The target was a response regulator transcription factor from Bacteroidota.

Target sequence: MKKSICIVEDDAGIRDIIGYILEDDSYNVQLCSSAKEFNAIISVSVPDVVVFDIMLPDGNGIELCKEMKDRGNTSSVPVLLMSAHSRPDEAMESGCADAFISKPFDIDYFKDKVTSYLAG

Starting minibinder: QKKKEMTETENEQLEYFIKAIARKIKKKIENGDDDIEEFIKKYGKKLKEFFEKYGSGFKKPLLKILVDFFKELVKISGDPEAKKFLKMLEKKAQ

Folding the sequences together gives this model.
């Protein structure tokens, strides 16, 4: 099976940009617009890496990260957090995520960072 | 007809994306890379598609950045479809 990347980002334009950046035949990308959408997908499949925007309309990416780490079937899935502005105290206190990406992000940095978690 | 307004964060990210592509093009020209035209056409197509989907939400500064990108694309590639698109963008950016 191809490795899979799941992205949770409520901004439709940013979501499309991420799709452009990650376009590659070697893995699959699932783009979600909300915590609700993510929860529906995670109930039927487990991604190989997930990226959460911290600020979601119906939730918080840090909370989603904690929920994944608390469940046996998803606890080992690498998690990256995205933020439009620095929330380092909140993200640092969580201790949950494997990496953080600030918006706006560079094309190569984003792709390299996310796909580095697929090699394991 | 669905009307989409871009958020401040979306505008900022798209500006950064366009500027990053422009920087890559400049570096490819400086290095003499032989894939410059293909690279420019690829991202020109993606940006055109993005504009067709979200263009009603583009603010004037973003439109001007997009105009500048397509001016370079037309200059390098001579693509008639890109030239037509640029003319339309220039009117909208006024």
């Amino acid at each position: 099976m191809k490795k899979s990347i799941c992205i949770v980002e409520d901004d439709a334009g940013i979501r499309d940009i991420i799709g452009y950046i990650l376009e590659d035949d070697s893995y699959n990308v699932q783009l979600c617009s909300s915590a609700k959408e993510f929860n529906a997908i995670i109930s039927v499949s487990v991604p190989d890496v997930v990226v959460f925007d911290i600020m979601l309309p119906d939730g918080n990416g840090i909370e989603l990260c904690k929920e994944m780490k608390d469940r046996g079937n998803t606890s080992s899935v690498p998690v990256l957090l995205m933020s439009a502005h620095s929330r380092p105290d909140e993200a640092m206190e969580s201790g949950c995520a494997d990496a953080f990406i600030s918006k706006p992000f560079d094309i190569d940095y984003f792709k390299d960072k996310v796909t580095s978690y697929l090699a394991g | 007809q669905k009307k989409k307004e871009m958020t401040e964060t979306e505008n900022e990210q798209l500006e950064y994306f366009i500027k990053a592509i422009a920087r890559k093009i400049k570096k490819k020209i400086e290095n003499g890379d032989d894939d410059i035209e293909e690279f420019i056409k690829k991202y020109g197509k993606k940006l055109k598609e993005f504009f067709e989907k979200y263009g009603s939400g583009f603010k004037k500064p973003l439109l001007k950045i997009l105009v500048d990108f397509f001016k370079e694309l037309v200059k390098i590639s001579g693509d008639p479809e890109a030239k037509k698109f640029l003319k339309m963008l220039e009117k909208k950016a006024q």

Every structure here was predicted, and every binding outcome was inferred from those models rather than measured.

## Variant 1

We began with E12→V, I21→T, K53→M and Y54→L in the binder, together predicted to diminish binding greatly. K53 had formed a salt bridge with target D16, while Y54 had hydrogen-bonded to that aspartate and the target's A12 backbone. Their nonpolar replacements could do neither, a plausible cost, although no reliable complex emerged to inspect.

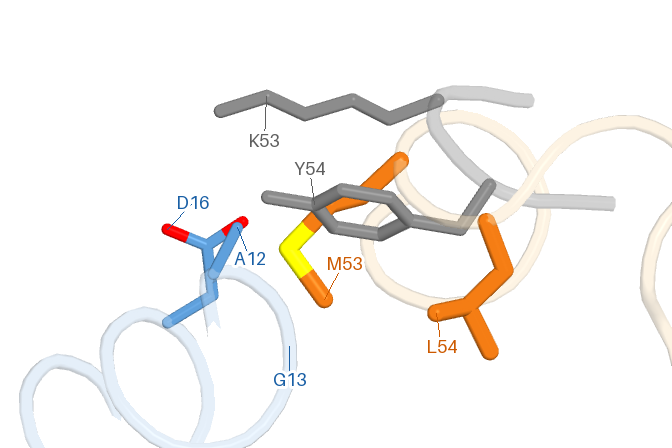
Y54→L and K53→M overlaid on the earlier pose, with old side chains gray, new ones orange and target A12, G13 and D16 blue. In every panel, a dashed line is a polar contact in that particular model; the text counts only contacts that most of the models share.

## Variant 2

E10→P, K24→L and K46→H were computed to be strongly unfavorable against the starting design. The lysines had paired with target D108 and E23, respectively. Losing those charges may have hurt, as may putting proline in helix 1, but the binder's placement was too uncertain to tell.

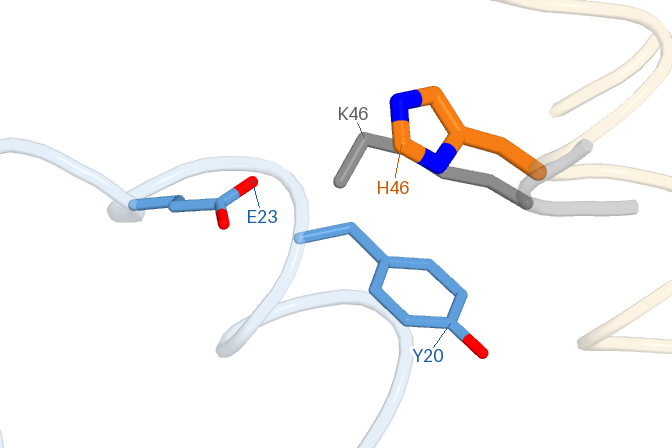
K46→H overlaid on the earlier pose, near target Y20 and E23.

## Variant 3

Next came E10→P, E12→T, Q13→A and Y54→L, predicted to diminish binding sharply. Again the model settled on no trustworthy arrangement. Q13 had nestled against target I14, P104 and F105, hydrogen-bonding to the F105 backbone, so removing it along with Y54 probably weakened the hold of both helices.

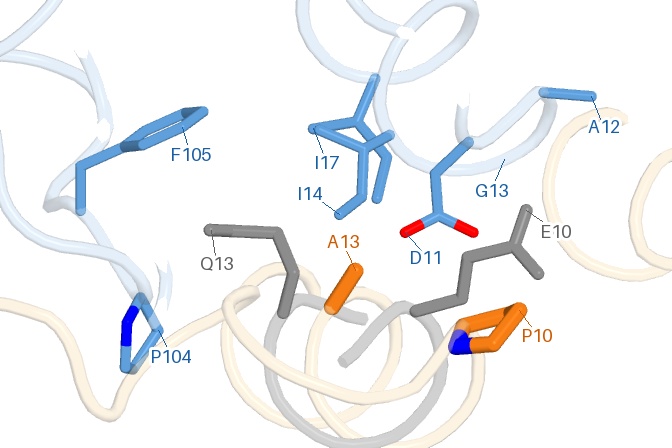
Q13→A and E10→P overlaid on the earlier pose, near target D11, I14, P104 and F105.

## Variant 4

Together, T7→S, A20→H, I21→L and Y43→A were computed to be highly favorable, and this became the current lead. H20 kept alanine's contact with target I107. L21 rested against target Y20, which A43 also grazed, whereas the old isoleucine had only brushed target I107.

Better nonpolar packing around that tyrosine may have helped, though no change was tested alone. The contacts explained the gain poorly, since the hydrogen bond to target D11 and the salt bridges to target D108 and E23 from K24 and K46 disappeared.

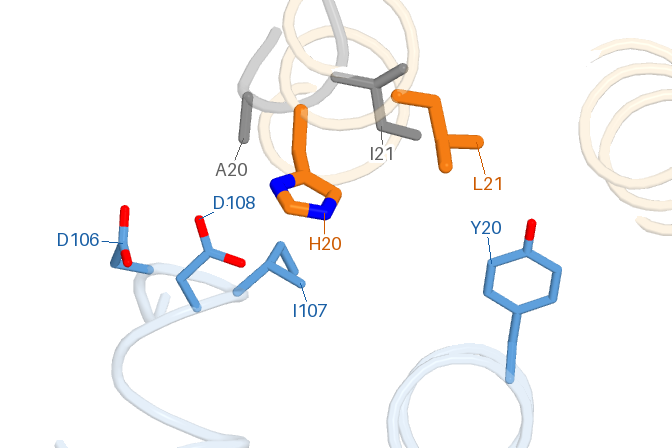
A20→H and I21→L beside target Y20 and I107.

## Variant 5

On that new background, E10→D, F17→Y and K53→V were predicted to diminish binding severely. The more polar Y17 retained target Y20 but lost target I17 and I107, and V53 gave up the salt bridge to target D16. Either loss could have mattered. Binder D10, meanwhile, still held a negative charge near target D11.

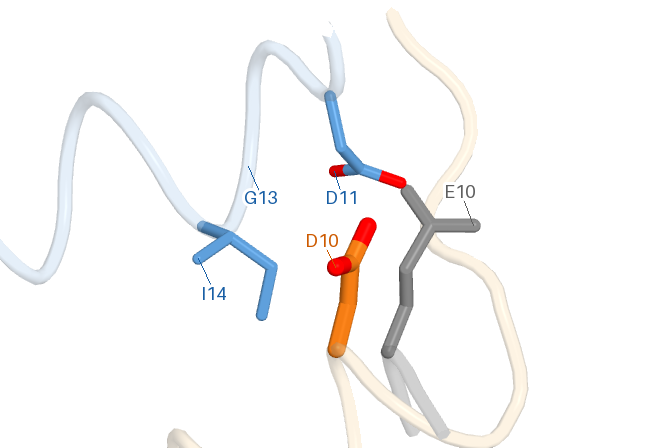
E10→D beside target D11, G13 and I14.

## Variant 6

The combination E10→D, E12→R, Y16→F and K24→P was computed to be very unfavorable. The contacts hardly shifted: R12 still touched target P104, and F16 still touched target P104 and F105. One possible cause was proline distorting helix 1, because it lacks the backbone hydrogen that helical bonding needs.

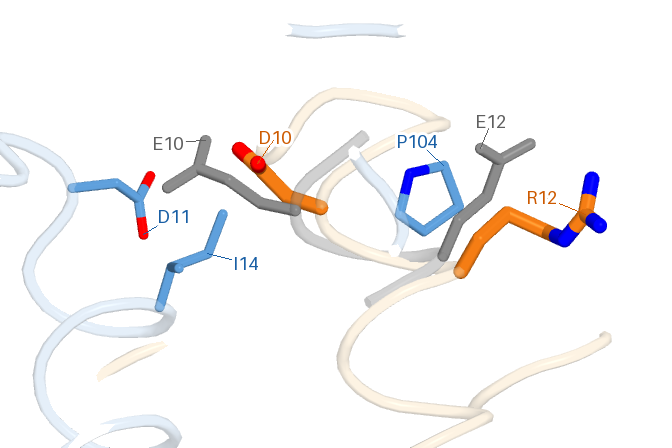
E10→D and E12→R beside target D11, I14 and P104.

## Variant 7

E10→A, K42→R and K46→F were predicted to boost binding, and all three joined the current lead. A10 stayed against target I14 while removing a likely repulsion from target D11. R42 preserved the salt bridge to target E23 and added hydrogen bonds to target Y20. Where lysine had met only that tyrosine, F46 spread across target D16 and I17 too. Any of these could have contributed.

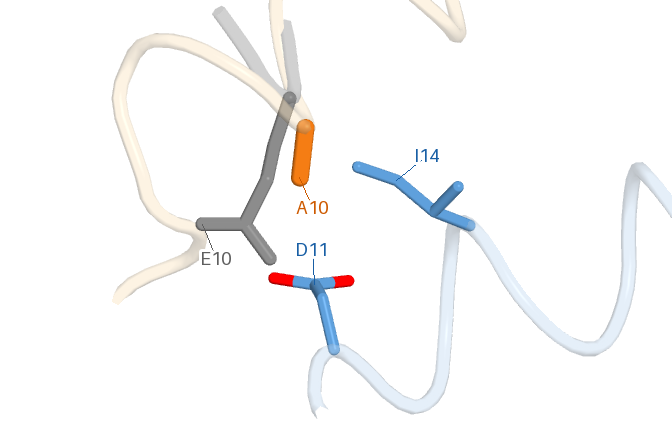
E10→A beside target D11 and I14.

## Variant 8

With Q13→H, A43→M and Y54→R, the result was computed to be strongly unfavorable. H13 lacked glutamine's hydrogen bond to the target's F105 backbone. R54 formed a salt bridge with target D16 but surrendered tyrosine's packing over target A12, G13 and D16. Those losses seemed likelier causes than M43, which merely skimmed target Y20, as alanine had.

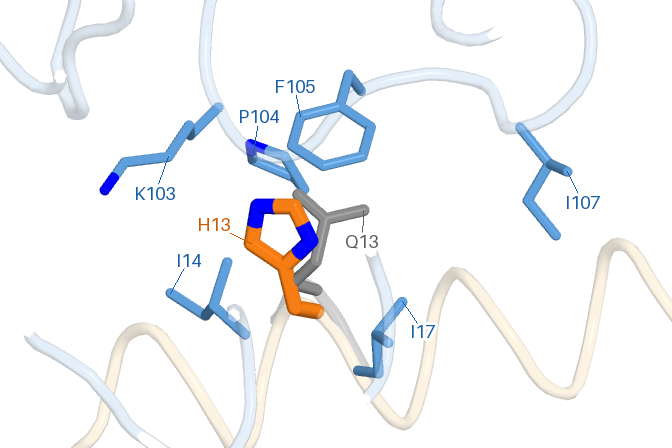
Q13→H among target I14, K103, P104 and F105.

## Variant 9

F17→D, F50→A and Y54→R were predicted to diminish binding greatly. D17 put a charge against target I107 and let go of target I17 and Y20. A50 no longer reached target G13, D16 or I17. Although R54 again paired with target D16, that apparently could not offset stripping away so much aromatic surface.

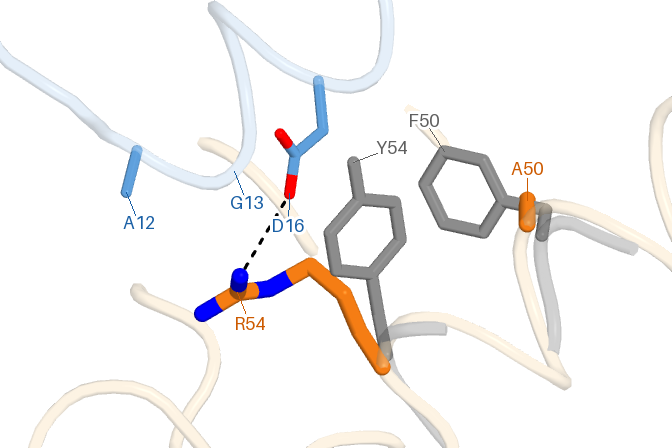
Y54→R and F50→A near target A12, G13 and D16, with the earlier binder overlaid on the new pose.

## Variant 10

Alone, R42→Q was computed to be about neutral, so the current lead kept arginine. Glutamine lost the hydrogen bonds to target Y20 and the salt bridge to target E23. Those bonds apparently added little overall, perhaps because water could satisfy the same groups.

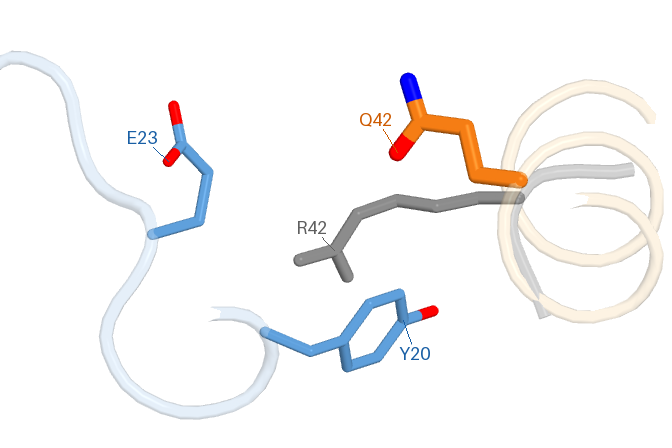
R42→Q beside target Y20 and E23.

## Variant 11

The set T9→W, L14→M, R42→I and F50→W was computed to be unfavorable. W9 extended beyond target K103 to A84 and P104, and M14 retained target I17. W50 gained a hydrogen bond to the target's G13 backbone but left target D16, while I42 shed arginine's polar bonds. Since those had just seemed dispensable, an awkward fit of the new side chains was a plausible explanation.

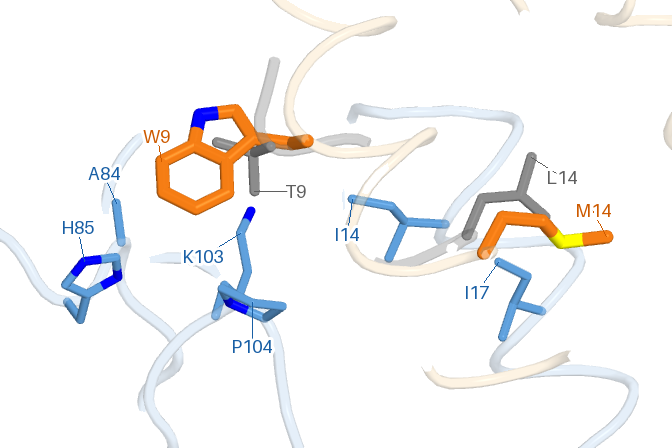
T9→W and L14→M near target I17, A84, K103 and P104.

## Variant 12

Y16→I, by itself, was predicted to boost binding and was carried into the current lead. Tyrosine had leaned on target P104, whereas isoleucine reached target I107 as well. The compact, branched side chain probably fitted this nonpolar patch better, even though binder K24 lost a salt bridge to target D108 that had returned in variant 7.

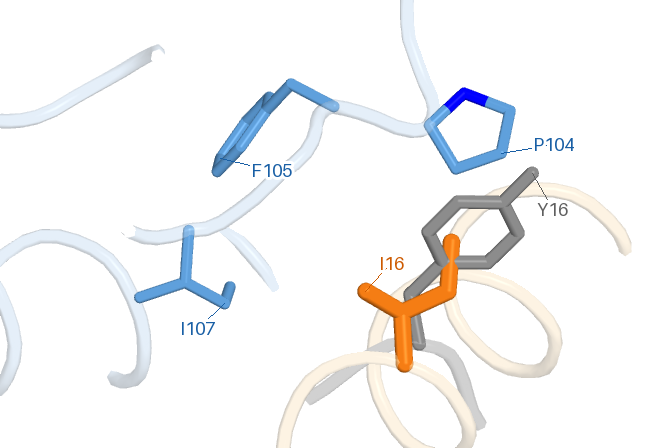
Y16→I beside target P104, F105 and I107.

## Variant 13

F17→L left predicted binding essentially unchanged and was not retained. Leucine touched target I17, Y20 and I107 just as phenylalanine had, suggesting that this position needed hydrophobic bulk more than an aromatic ring.

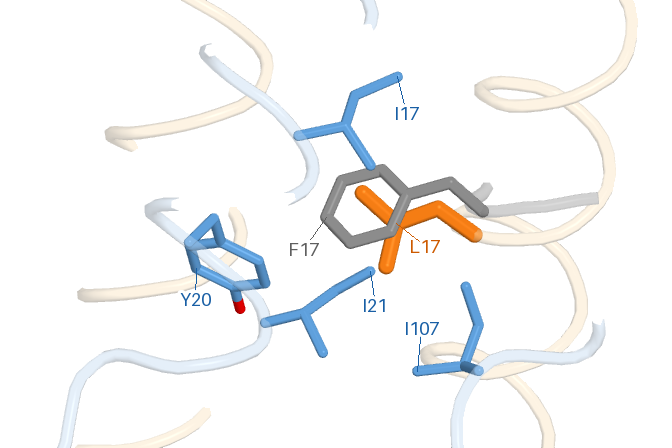
F17→L among target I17, Y20, I21 and I107.

## Variant 14

Combining Q13→F, L14→H, R42→E and Y54→G was predicted to diminish binding steeply. F13 touched more nonpolar residues but could not hydrogen-bond to the target's F105 backbone. H14 only grazed target I17, E42 lost the pairing with target E23, and G54 abandoned target A12, G13 and D16. The extra hydrophobic contact apparently fell short of covering these losses.

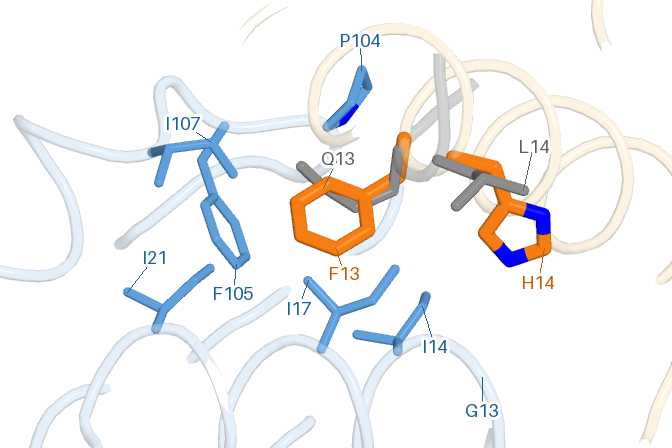
Q13→F and L14→H near target G13, I14, I17 and F105.

## Variant 15

Q13→E, L14→Y, F46→Y and F50→M were computed to be highly unfavorable. E13 retained a modelled hydrogen bond to the target's F105 backbone, but brought charge into nonpolar surroundings. Y14 lay against target G13 and I17, Y46 traded packing on target D16 and I17 for backbone hydrogen bonds, and M50 fell out of contact. Added polarity and the missing F50 ring may both have been costly.

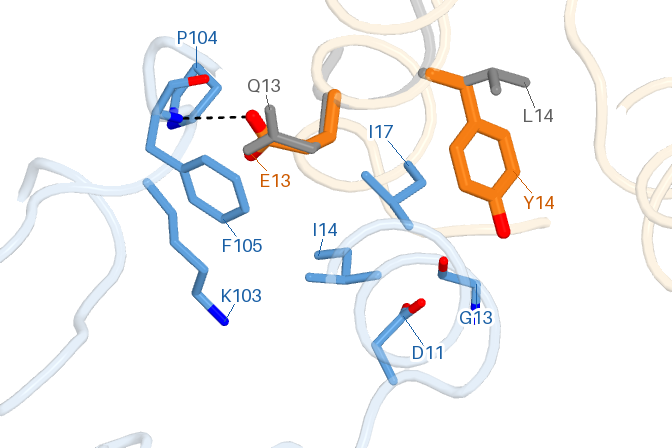
Q13→E and L14→Y near target G13, I17, P104 and F105.

## Variant 16

S7→R, T9→Q, Q13→Y and Y54→N were predicted to diminish binding greatly. Q9 gained a hydrogen bond to target K103, but Y13 lost the one to the target's F105 backbone, and neither R7 nor N54 engaged the target consistently. Binder A10, L14 and F17 also lost packing, suggesting that helix 1 had shifted.

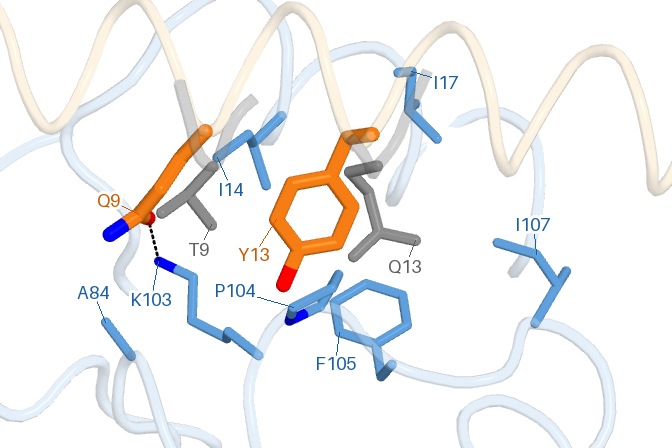
Q13→Y and T9→Q near target I14, K103, P104 and F105.

## What the predictions favored

The best design was variant 12, confidently modelled and predicted to bind far better than the start. It carried T7→S, E10→A, Y16→I, A20→H, I21→L, K42→R, Y43→A and K46→F.

Final sequence: QKKKEMSETANEQLEIFIKHLARKIKKKIENGDDDIEEFIKRAGKFLKEFFEKYGSGFKKPLLKILVDFFKELVKISGDPEAKKFLKMLEKKAQ

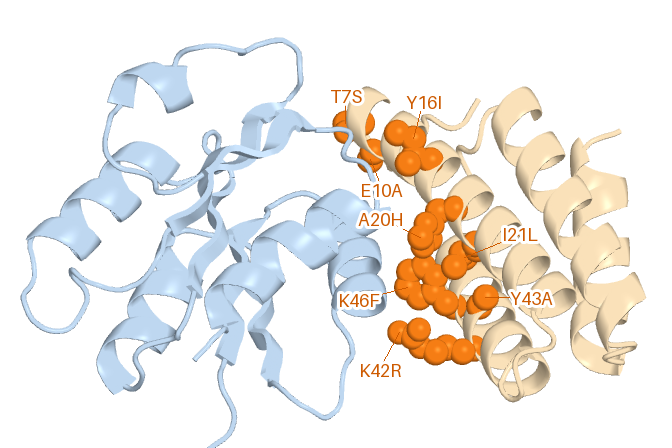
The final complex, with the target pale blue, the binder pale orange and side chains differing from the start as orange spheres.

The predictions favored nonpolar coverage of target I14, I17, Y20, P104 and I107. On binder helix 1, that meant isoleucine at 16 and phenylalanine or leucine at 17, both supported by single changes. Grouped changes pointed less directly to a small, uncharged residue at 10, leucines at 14 and 21, and glutamine at 13 to reach the target's F105 backbone.

On helix 2, the favored designs laid F46, F50 and Y54 along the target helix from A12 to Y20, with K53 pairing with target D16. Position 42 tolerated glutamine as well as arginine. The things to avoid appeared to be proline in helix 1, charge against the hydrophobic patch, and replacing binder Q13, F50 or Y54. Every such variant was computed to be unfavorable, though each carried other changes too.